The target was the molybdopterin synthase sulfur carrier subunit from Rhodococcus.

Target sequence: MVEVRYFAGAKDASGCASETFELPEGSDLTALRAAVLDRHGTALEDVLRVSAFLVGDALTRDLSTTVGDRVDVLPPFAGG

Starting minibinder sequence: SKARRLMNILLEYLEEGGLAPEAEPIAERIIAGSAEAVEELKRIVRESPEFNPDQKELLIAMIDALARQ

In silico complex, binder last:
């Protein structure tokens, strides 16, 4: 089980502050992104594309990063 | 390095509130291991009128992540 926490605009777009996903052990952010989009549809597509992710304590934009127990979705605040 | 990349992302987010120049030297001290710098930057974020509470929560999470690099 992977807990996904949504911050700022991602919380608004997903309609929730957090949720869990069932992913195979060793799955990466690519797999997590696919699962999130499958559940929420295109509402989160643009947000996920531009967000940084906290995988545990490691902040990354590299989608090949293996997920652990928790991922935080951190969208930029948008210019202007 | 990964710490440097995280710092650059944090500063990118802080620039939306005009805080990047003030924050940059503090973030350098966080990378160098200063616990005092962590609390200083968190205080600046919390006191900023330029960010809403949800944005502040996000920034605090990023500061904690930087401190753990």
């Amino acid at each position: 089980m992977v807990e996904v926490r949504y911050f700022a605009g991602a919380k608004d777009a997903s309609g929730c502050a957090s949720e869990t996903f069932e992913l195979p052990e060793g799955s990466d952010l690519t797999a997590l992104r696919a699962a999130v989009l499958d559940r929420h549809g295109t509402a989160l597509e643009d947000v996920l594309r531009v967000s940084a992710f906290l995988v545990g304590d490691a902040l990354t934009r590299d989608l090949s990063t293996t997920v652990g127990d928790r991922v935080d979705v951190l969208p930029p605040f948008a210019g202007g | 390095s990964k710490a440097r990349r995280l710092m650059n992302i944090l500063l990118e987010y802080l620039e939306e509130g005009g805080l990047a120049p003030e924050a940059e030297p503090i973030a350098e001290r966080i990378i160098a291991g200063s616990a005092e710098a962590v609390e200083e930057l968190k205080r600046i974020v919390r006191e900023s009128p330029e960010f809403n509470p949800d944005q502040k929560e996000l920034l605090i999470a990023m500061i904690d992540a930087l401190a753990r690099q």

All structures and binding effects described here came from computation rather than measurement.

## Candidate 1

Glutamate in place of the binder's Leu58 was predicted to impair binding. In helix 4, the leucine had rested against target Phe7, Leu74 and Phe77, whereas the variant could not be placed reliably. A carboxylate was probably costly to bury among these nonpolar side chains.

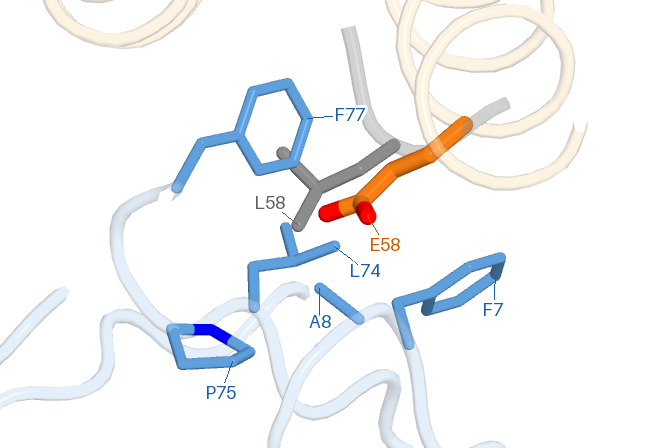
Glutamate (orange) in place of Leu58 (gray), with target residues including Phe7, Leu74 and Phe77 in blue. Each close-up shows one of several predicted models, with close polar atoms joined by dashes; the text goes by what most predictions agree on, which may be fewer bonds.

## Candidate 2

With glycine in place of the binder's Phe51, predicted affinity decreased. This loop residue had touched target Phe77, and without it the binding arrangement was uncertain. Glycine removed an aromatic contact and may also have loosened the loop.

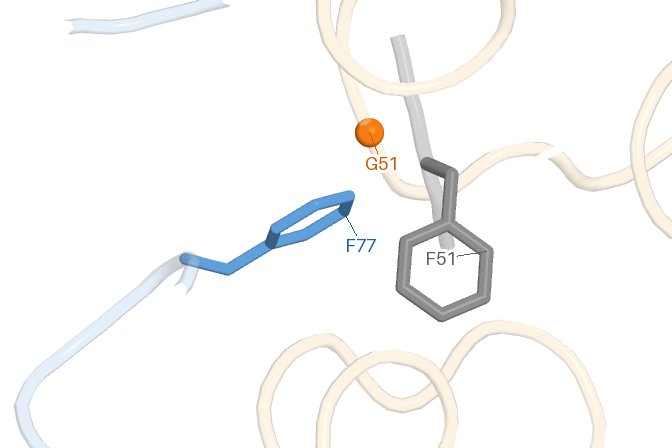
Glycine in place of Phe51, with target Phe77.

## Candidate 3

Phenylalanine in place of the binder's Gln55, together with lysine in place of Arg68, gave a much lower predicted affinity. Both sites lay in helix 4, where Gln55 had contacted target Phe77 and Arg68 had formed a salt bridge with target Asp57. No dependable model of the complex emerged, and the loss could not be assigned to either substitution.

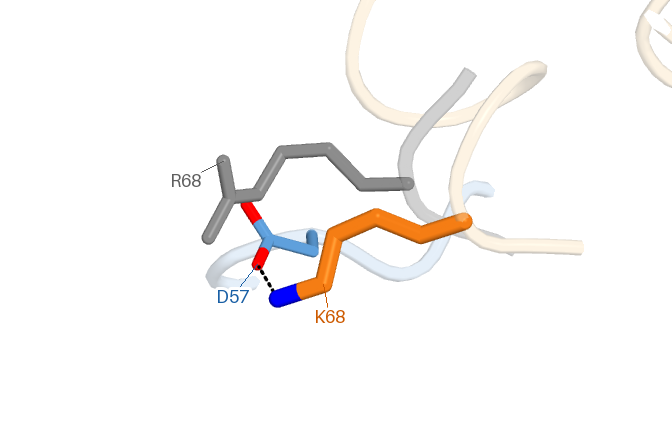
Lysine in place of Arg68, with target Asp57.

## Candidate 4

Leucine in place of the binder's Gln55, this time alone, was predicted to impair binding. The glutamine had lain against target Phe77, but the variant's position on the target was unresolved. A nearby aromatic ring was apparently not enough to favor a more hydrophobic residue, perhaps because glutamine's shape or polar tip suited the site.

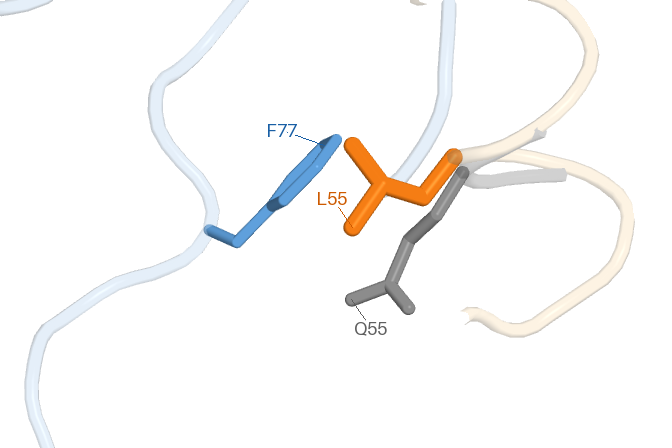
Leucine in place of Gln55, laid onto the earlier design's pose, with target Phe77.

## Candidate 5

Predicted affinity increased with threonine in place of the binder's Leu6, in helix 1. Both residues contacted target Leu59. Elsewhere, binder Met62 gained contact with that leucine and binder Ile9 reached target Thr60, while binder Ala65 drew away from target Leu54. The smaller side chain may have let the helices settle differently around target Leu59. This candidate became the running best.

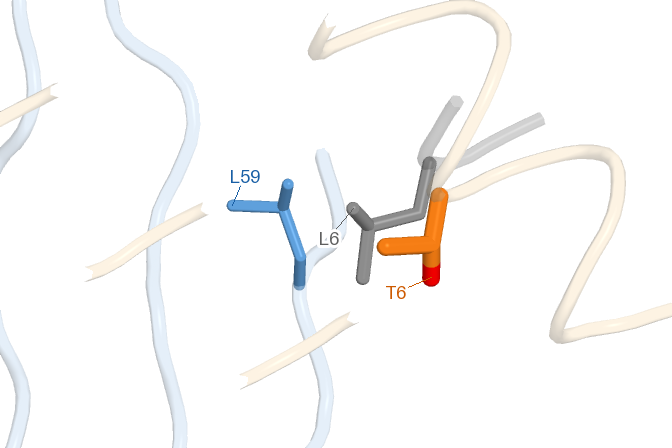
Threonine in place of Leu6, with target Leu59.

## Candidate 6

Glycine in place of the binder's Glu16 and histidine in place of Ala65 were together predicted to impair binding severely. Position 16, in helix 1, lost its contact with target Phe77. In helix 4, where alanine had only grazed the target, histidine met target Leu54, Asp57 and Ala58 and hydrogen-bonded to the Asp57 backbone. However, binder Ile9 lost target Thr60, and binder Met62 lost target Leu59 and Leu74. Those losses may have outweighed the new contacts, though neither substitution was tested alone.

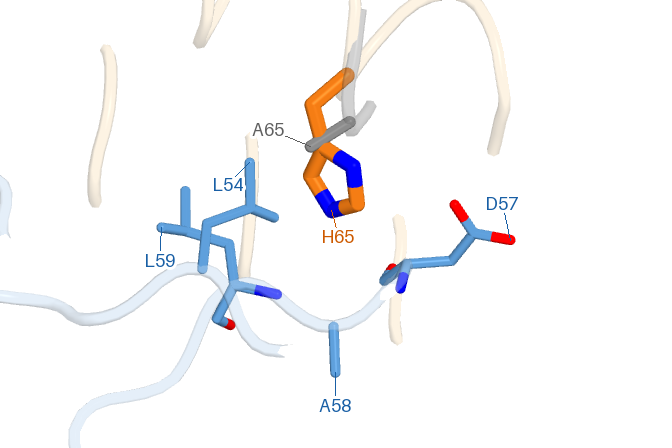
Histidine in place of Ala65, with target Leu54, Asp57, Ala58 and Leu59.

## Candidate 7

Arginine in place of the binder's Glu50 left predicted affinity essentially unchanged. Neither side chain at this loop position engaged the target consistently, which probably explained the tolerance of a reversed charge. Binder Ala61 and Ala65 picked up contacts with target Phe7 and Leu54, respectively, without evident benefit. The running best kept Glu50.

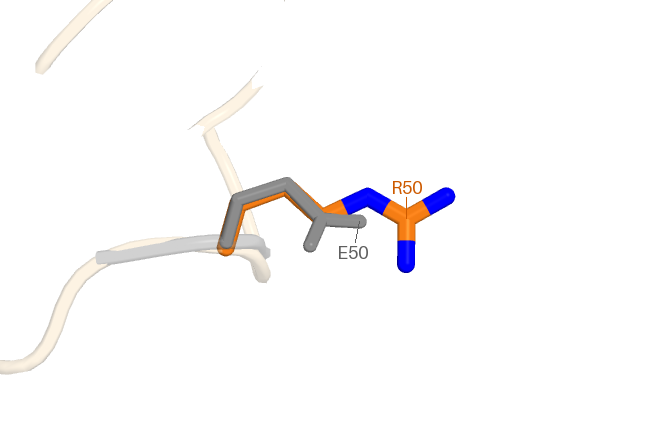
Arginine in place of Glu50, with no target residue near enough to be drawn.

## Candidate 8

With valine in place of the binder's Ala61 and asparagine in place of Ala65, predicted affinity was much higher. Both helix 4 alanines had merely brushed the target. Valine now rested against target Phe7, while asparagine contacted target Leu54 and hydrogen-bonded to the backbone of target Asp57. Binder Ile9 lost target Thr60, and binder Arg68 lay less closely against target Asp57 but kept its salt bridge.

Modestly larger side chains seemed to fill unused space, although their separate contributions were unknown. Both substitutions joined Thr6 in the running best.

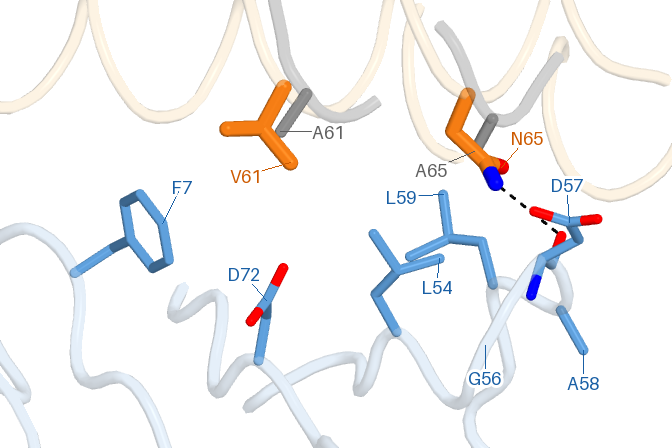
Valine in place of Ala61 and asparagine in place of Ala65, with target residues including Phe7, Leu54 and Asp57.

## Candidate 9

Predicted affinity decreased sharply with leucine in place of the binder's Tyr13 and asparagine in place of Arg68. From helix 1, the tyrosine had covered target Leu74, Pro75, Pro76 and Phe77 and hydrogen-bonded to the backbone at target Ala52 and Leu74. The arginine had paired with target Asp57. The variant had no well-defined binding mode. Leucine could not form those hydrogen bonds, nor asparagine a salt bridge, so either might have contributed.

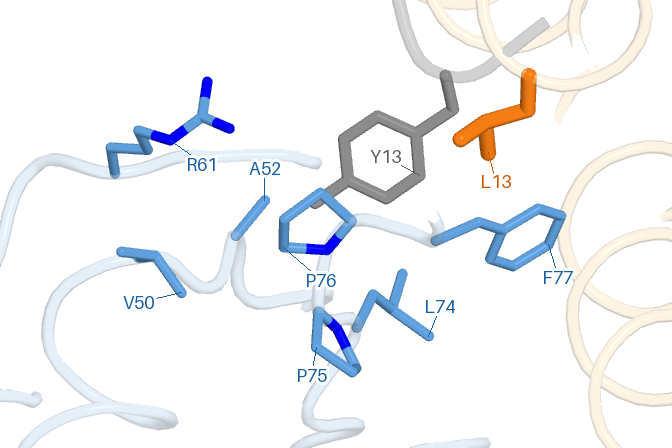
Leucine in place of Tyr13, with target residues including Ala52, Leu74, Pro75, Pro76 and Phe77.

## Candidate 10

Phenylalanine in place of the binder's Tyr13 was predicted to impair binding. The ring still lay across the target from Leu74 to Phe77, but the hydrogen bonds to the backbone of target Ala52 and Leu74 disappeared. Since the two residues differed only by a hydroxyl, this polar anchor appeared valuable in its own right.

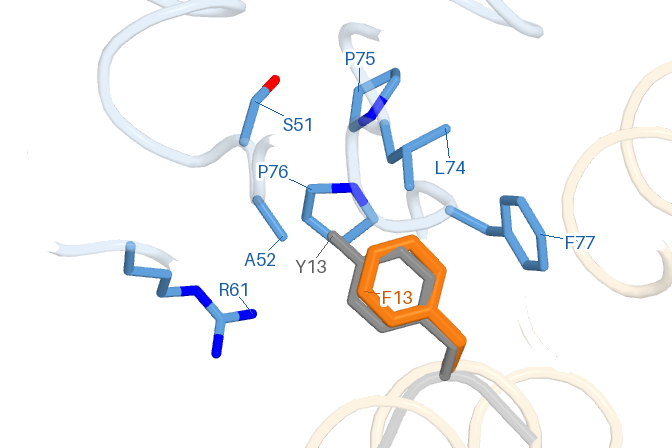
Phenylalanine in place of Tyr13, with target residues including Ala52, Leu74, Pro75, Pro76 and Phe77.

## Candidate 11

For tryptophan in place of the binder's Glu12, predicted affinity was lower. This helix 1 position exchanged a salt bridge with target Arg61 for contact with target Pro76. The added nonpolar surface apparently did not compensate for the lost charge pair.

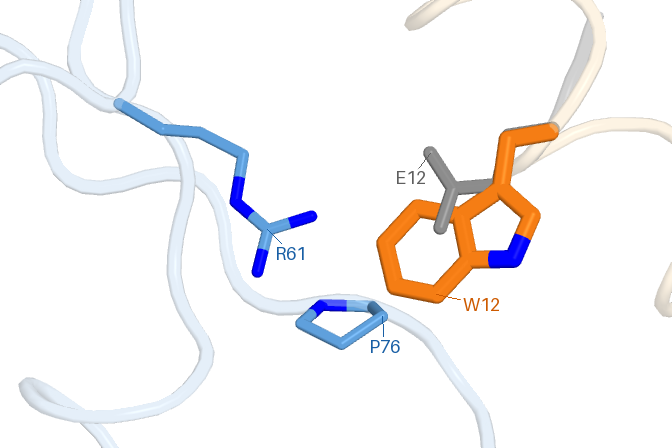
Tryptophan in place of Glu12, with target Arg61 and Pro76.

## Candidate 12

Proline in place of the binder's Glu16 was predicted to improve binding. The glutamate had leaned on target Phe77, whereas proline only skimmed target Phe77 and Gly79, and binder Tyr13 also lost contact with that ring. The contacts therefore did not explain the gain, though proline might have restrained the local backbone. Pro16 was carried into the running best.

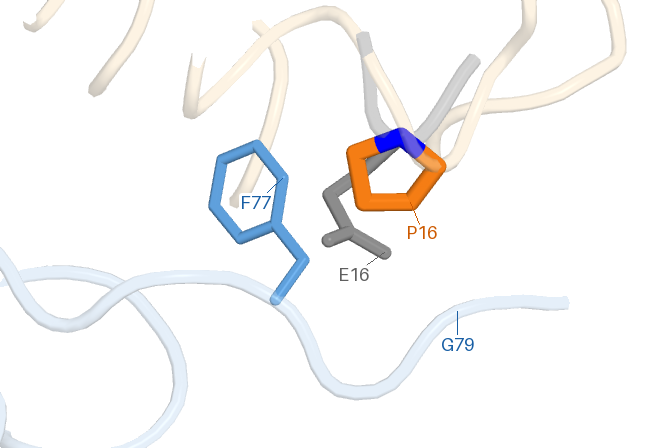
Proline in place of Glu16, with target Phe77 and Gly79.

## Candidate 13

Glutamate in place of the binder's Tyr13 caused a large decrease in predicted affinity. The tyrosine had contacted target Leu74, Pro75 and Pro76 and hydrogen-bonded to the target backbone, while the variant could not be positioned with any certainty. Glutamate lacked the ring and probably brought an unwelcome charge near nonpolar groups and backbone carbonyls.

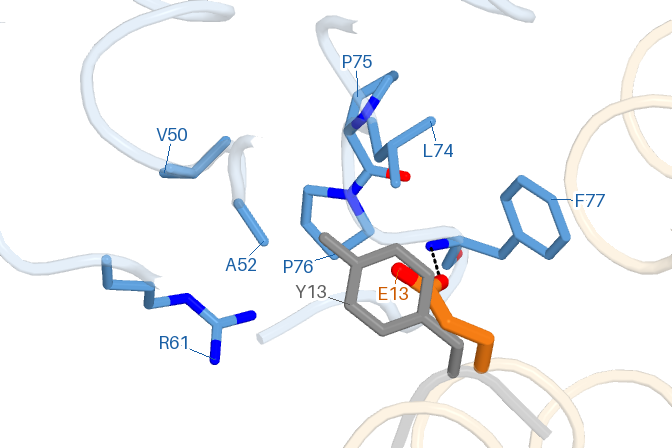
Glutamate in place of Tyr13, with target residues including Ala52, Leu74, Pro75 and Pro76.

## Candidate 14

Predicted affinity was lower with valine in place of the binder's Leu59, in helix 4. Contact with target Phe77 persisted, and binder Asp54 newly reached target Ala8, so no lost contact accounted for the result. Valine, being shorter and less suited to helices, may have fitted less well.

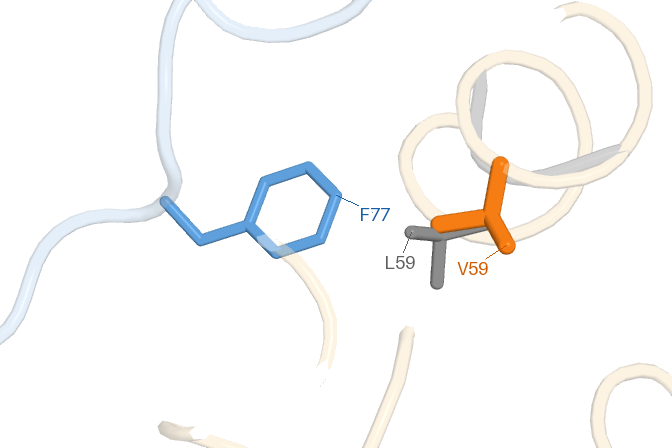
Valine in place of binder Leu59, with target Phe77.

## Candidate 15

Lysine in place of the binder's Asn65 was predicted to impair binding substantially. It kept the contact with target Leu54 but traded the hydrogen bond to the backbone of target Asp57 for a salt bridge with that residue. Binder Tyr13 also regained target Phe77. The new charge pair may have added little because binder Arg68 already served Asp57, and a compact amide seemed the better fit.

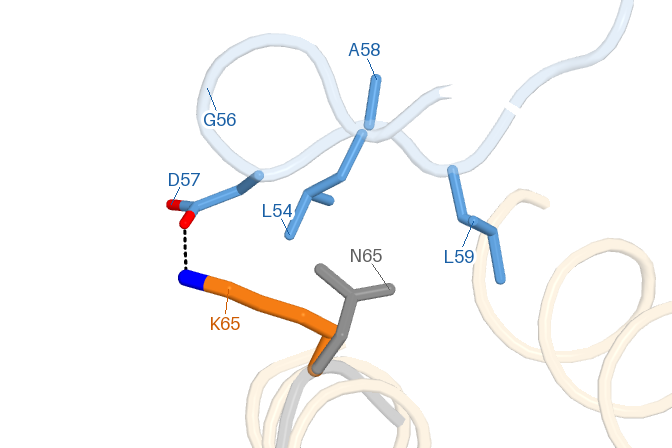
Lysine in place of Asn65, with target residues including Leu54 and Asp57.

## Candidate 16

With asparagine in place of the binder's Leu59, predicted affinity decreased greatly. The leucine had bordered target Phe77, and the variant's placement was unreliable. Alongside the milder loss with valine, this suggested that both nonpolar character and leucine's size or shape mattered here.

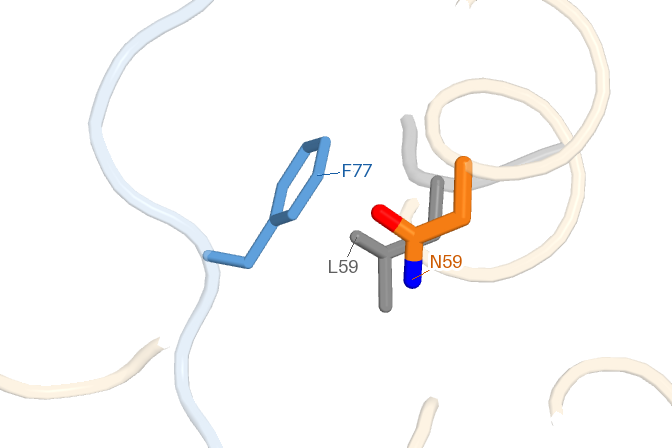
Asparagine in place of binder Leu59, with target Phe77.

## Final design and the target's preferences

The best design overall was candidate 12, which carried Thr6, Pro16, Val61 and Asn65. Its interface was modelled with confidence, and its predicted affinity was much higher than that of the starting design.

Final sequence: SKARRTMNILLEYLEPGGLAPEAEPIAERIIAGSAEAVEELKRIVRESPEFNPDQKELLIVMIDNLARQ

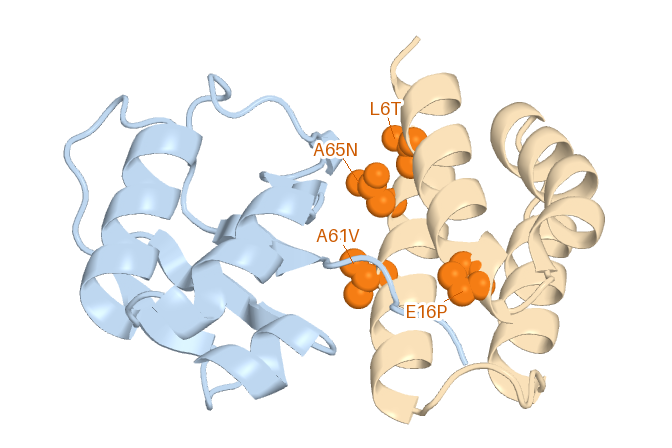
The final complex, with the target in pale blue, the binder in pale orange and the side chains that differ from the start as orange spheres.

The predictions favored nonpolar coverage of target Phe7, Leu74 and Phe77, provided by binder Leu58 with Phe51, Leu59, Val61 and Met62 around it. At binder position 13 they favored tyrosine, whose ring lay against target Leu74, Pro75 and Pro76 while its hydroxyl reached the target backbone. Threonine was preferred to leucine at binder position 6, proline to glutamate at 16, and glutamine to leucine at 55. Valine at 61 and asparagine at 65 were favored as a pair.

Among charged contacts, the predictions supported an acidic residue at binder position 12, opposite target Arg61. Binder Arg68 paired with target Asp57 and binder Asp54 with target Lys11, but neither was tested alone. The changes to avoid, by these predictions, were a negative charge at binder position 13 or 58, loss of the Tyr13 hydroxyl or the Phe51 ring, a shorter or polar residue at 59, and lysine at 65, even though it made a salt bridge.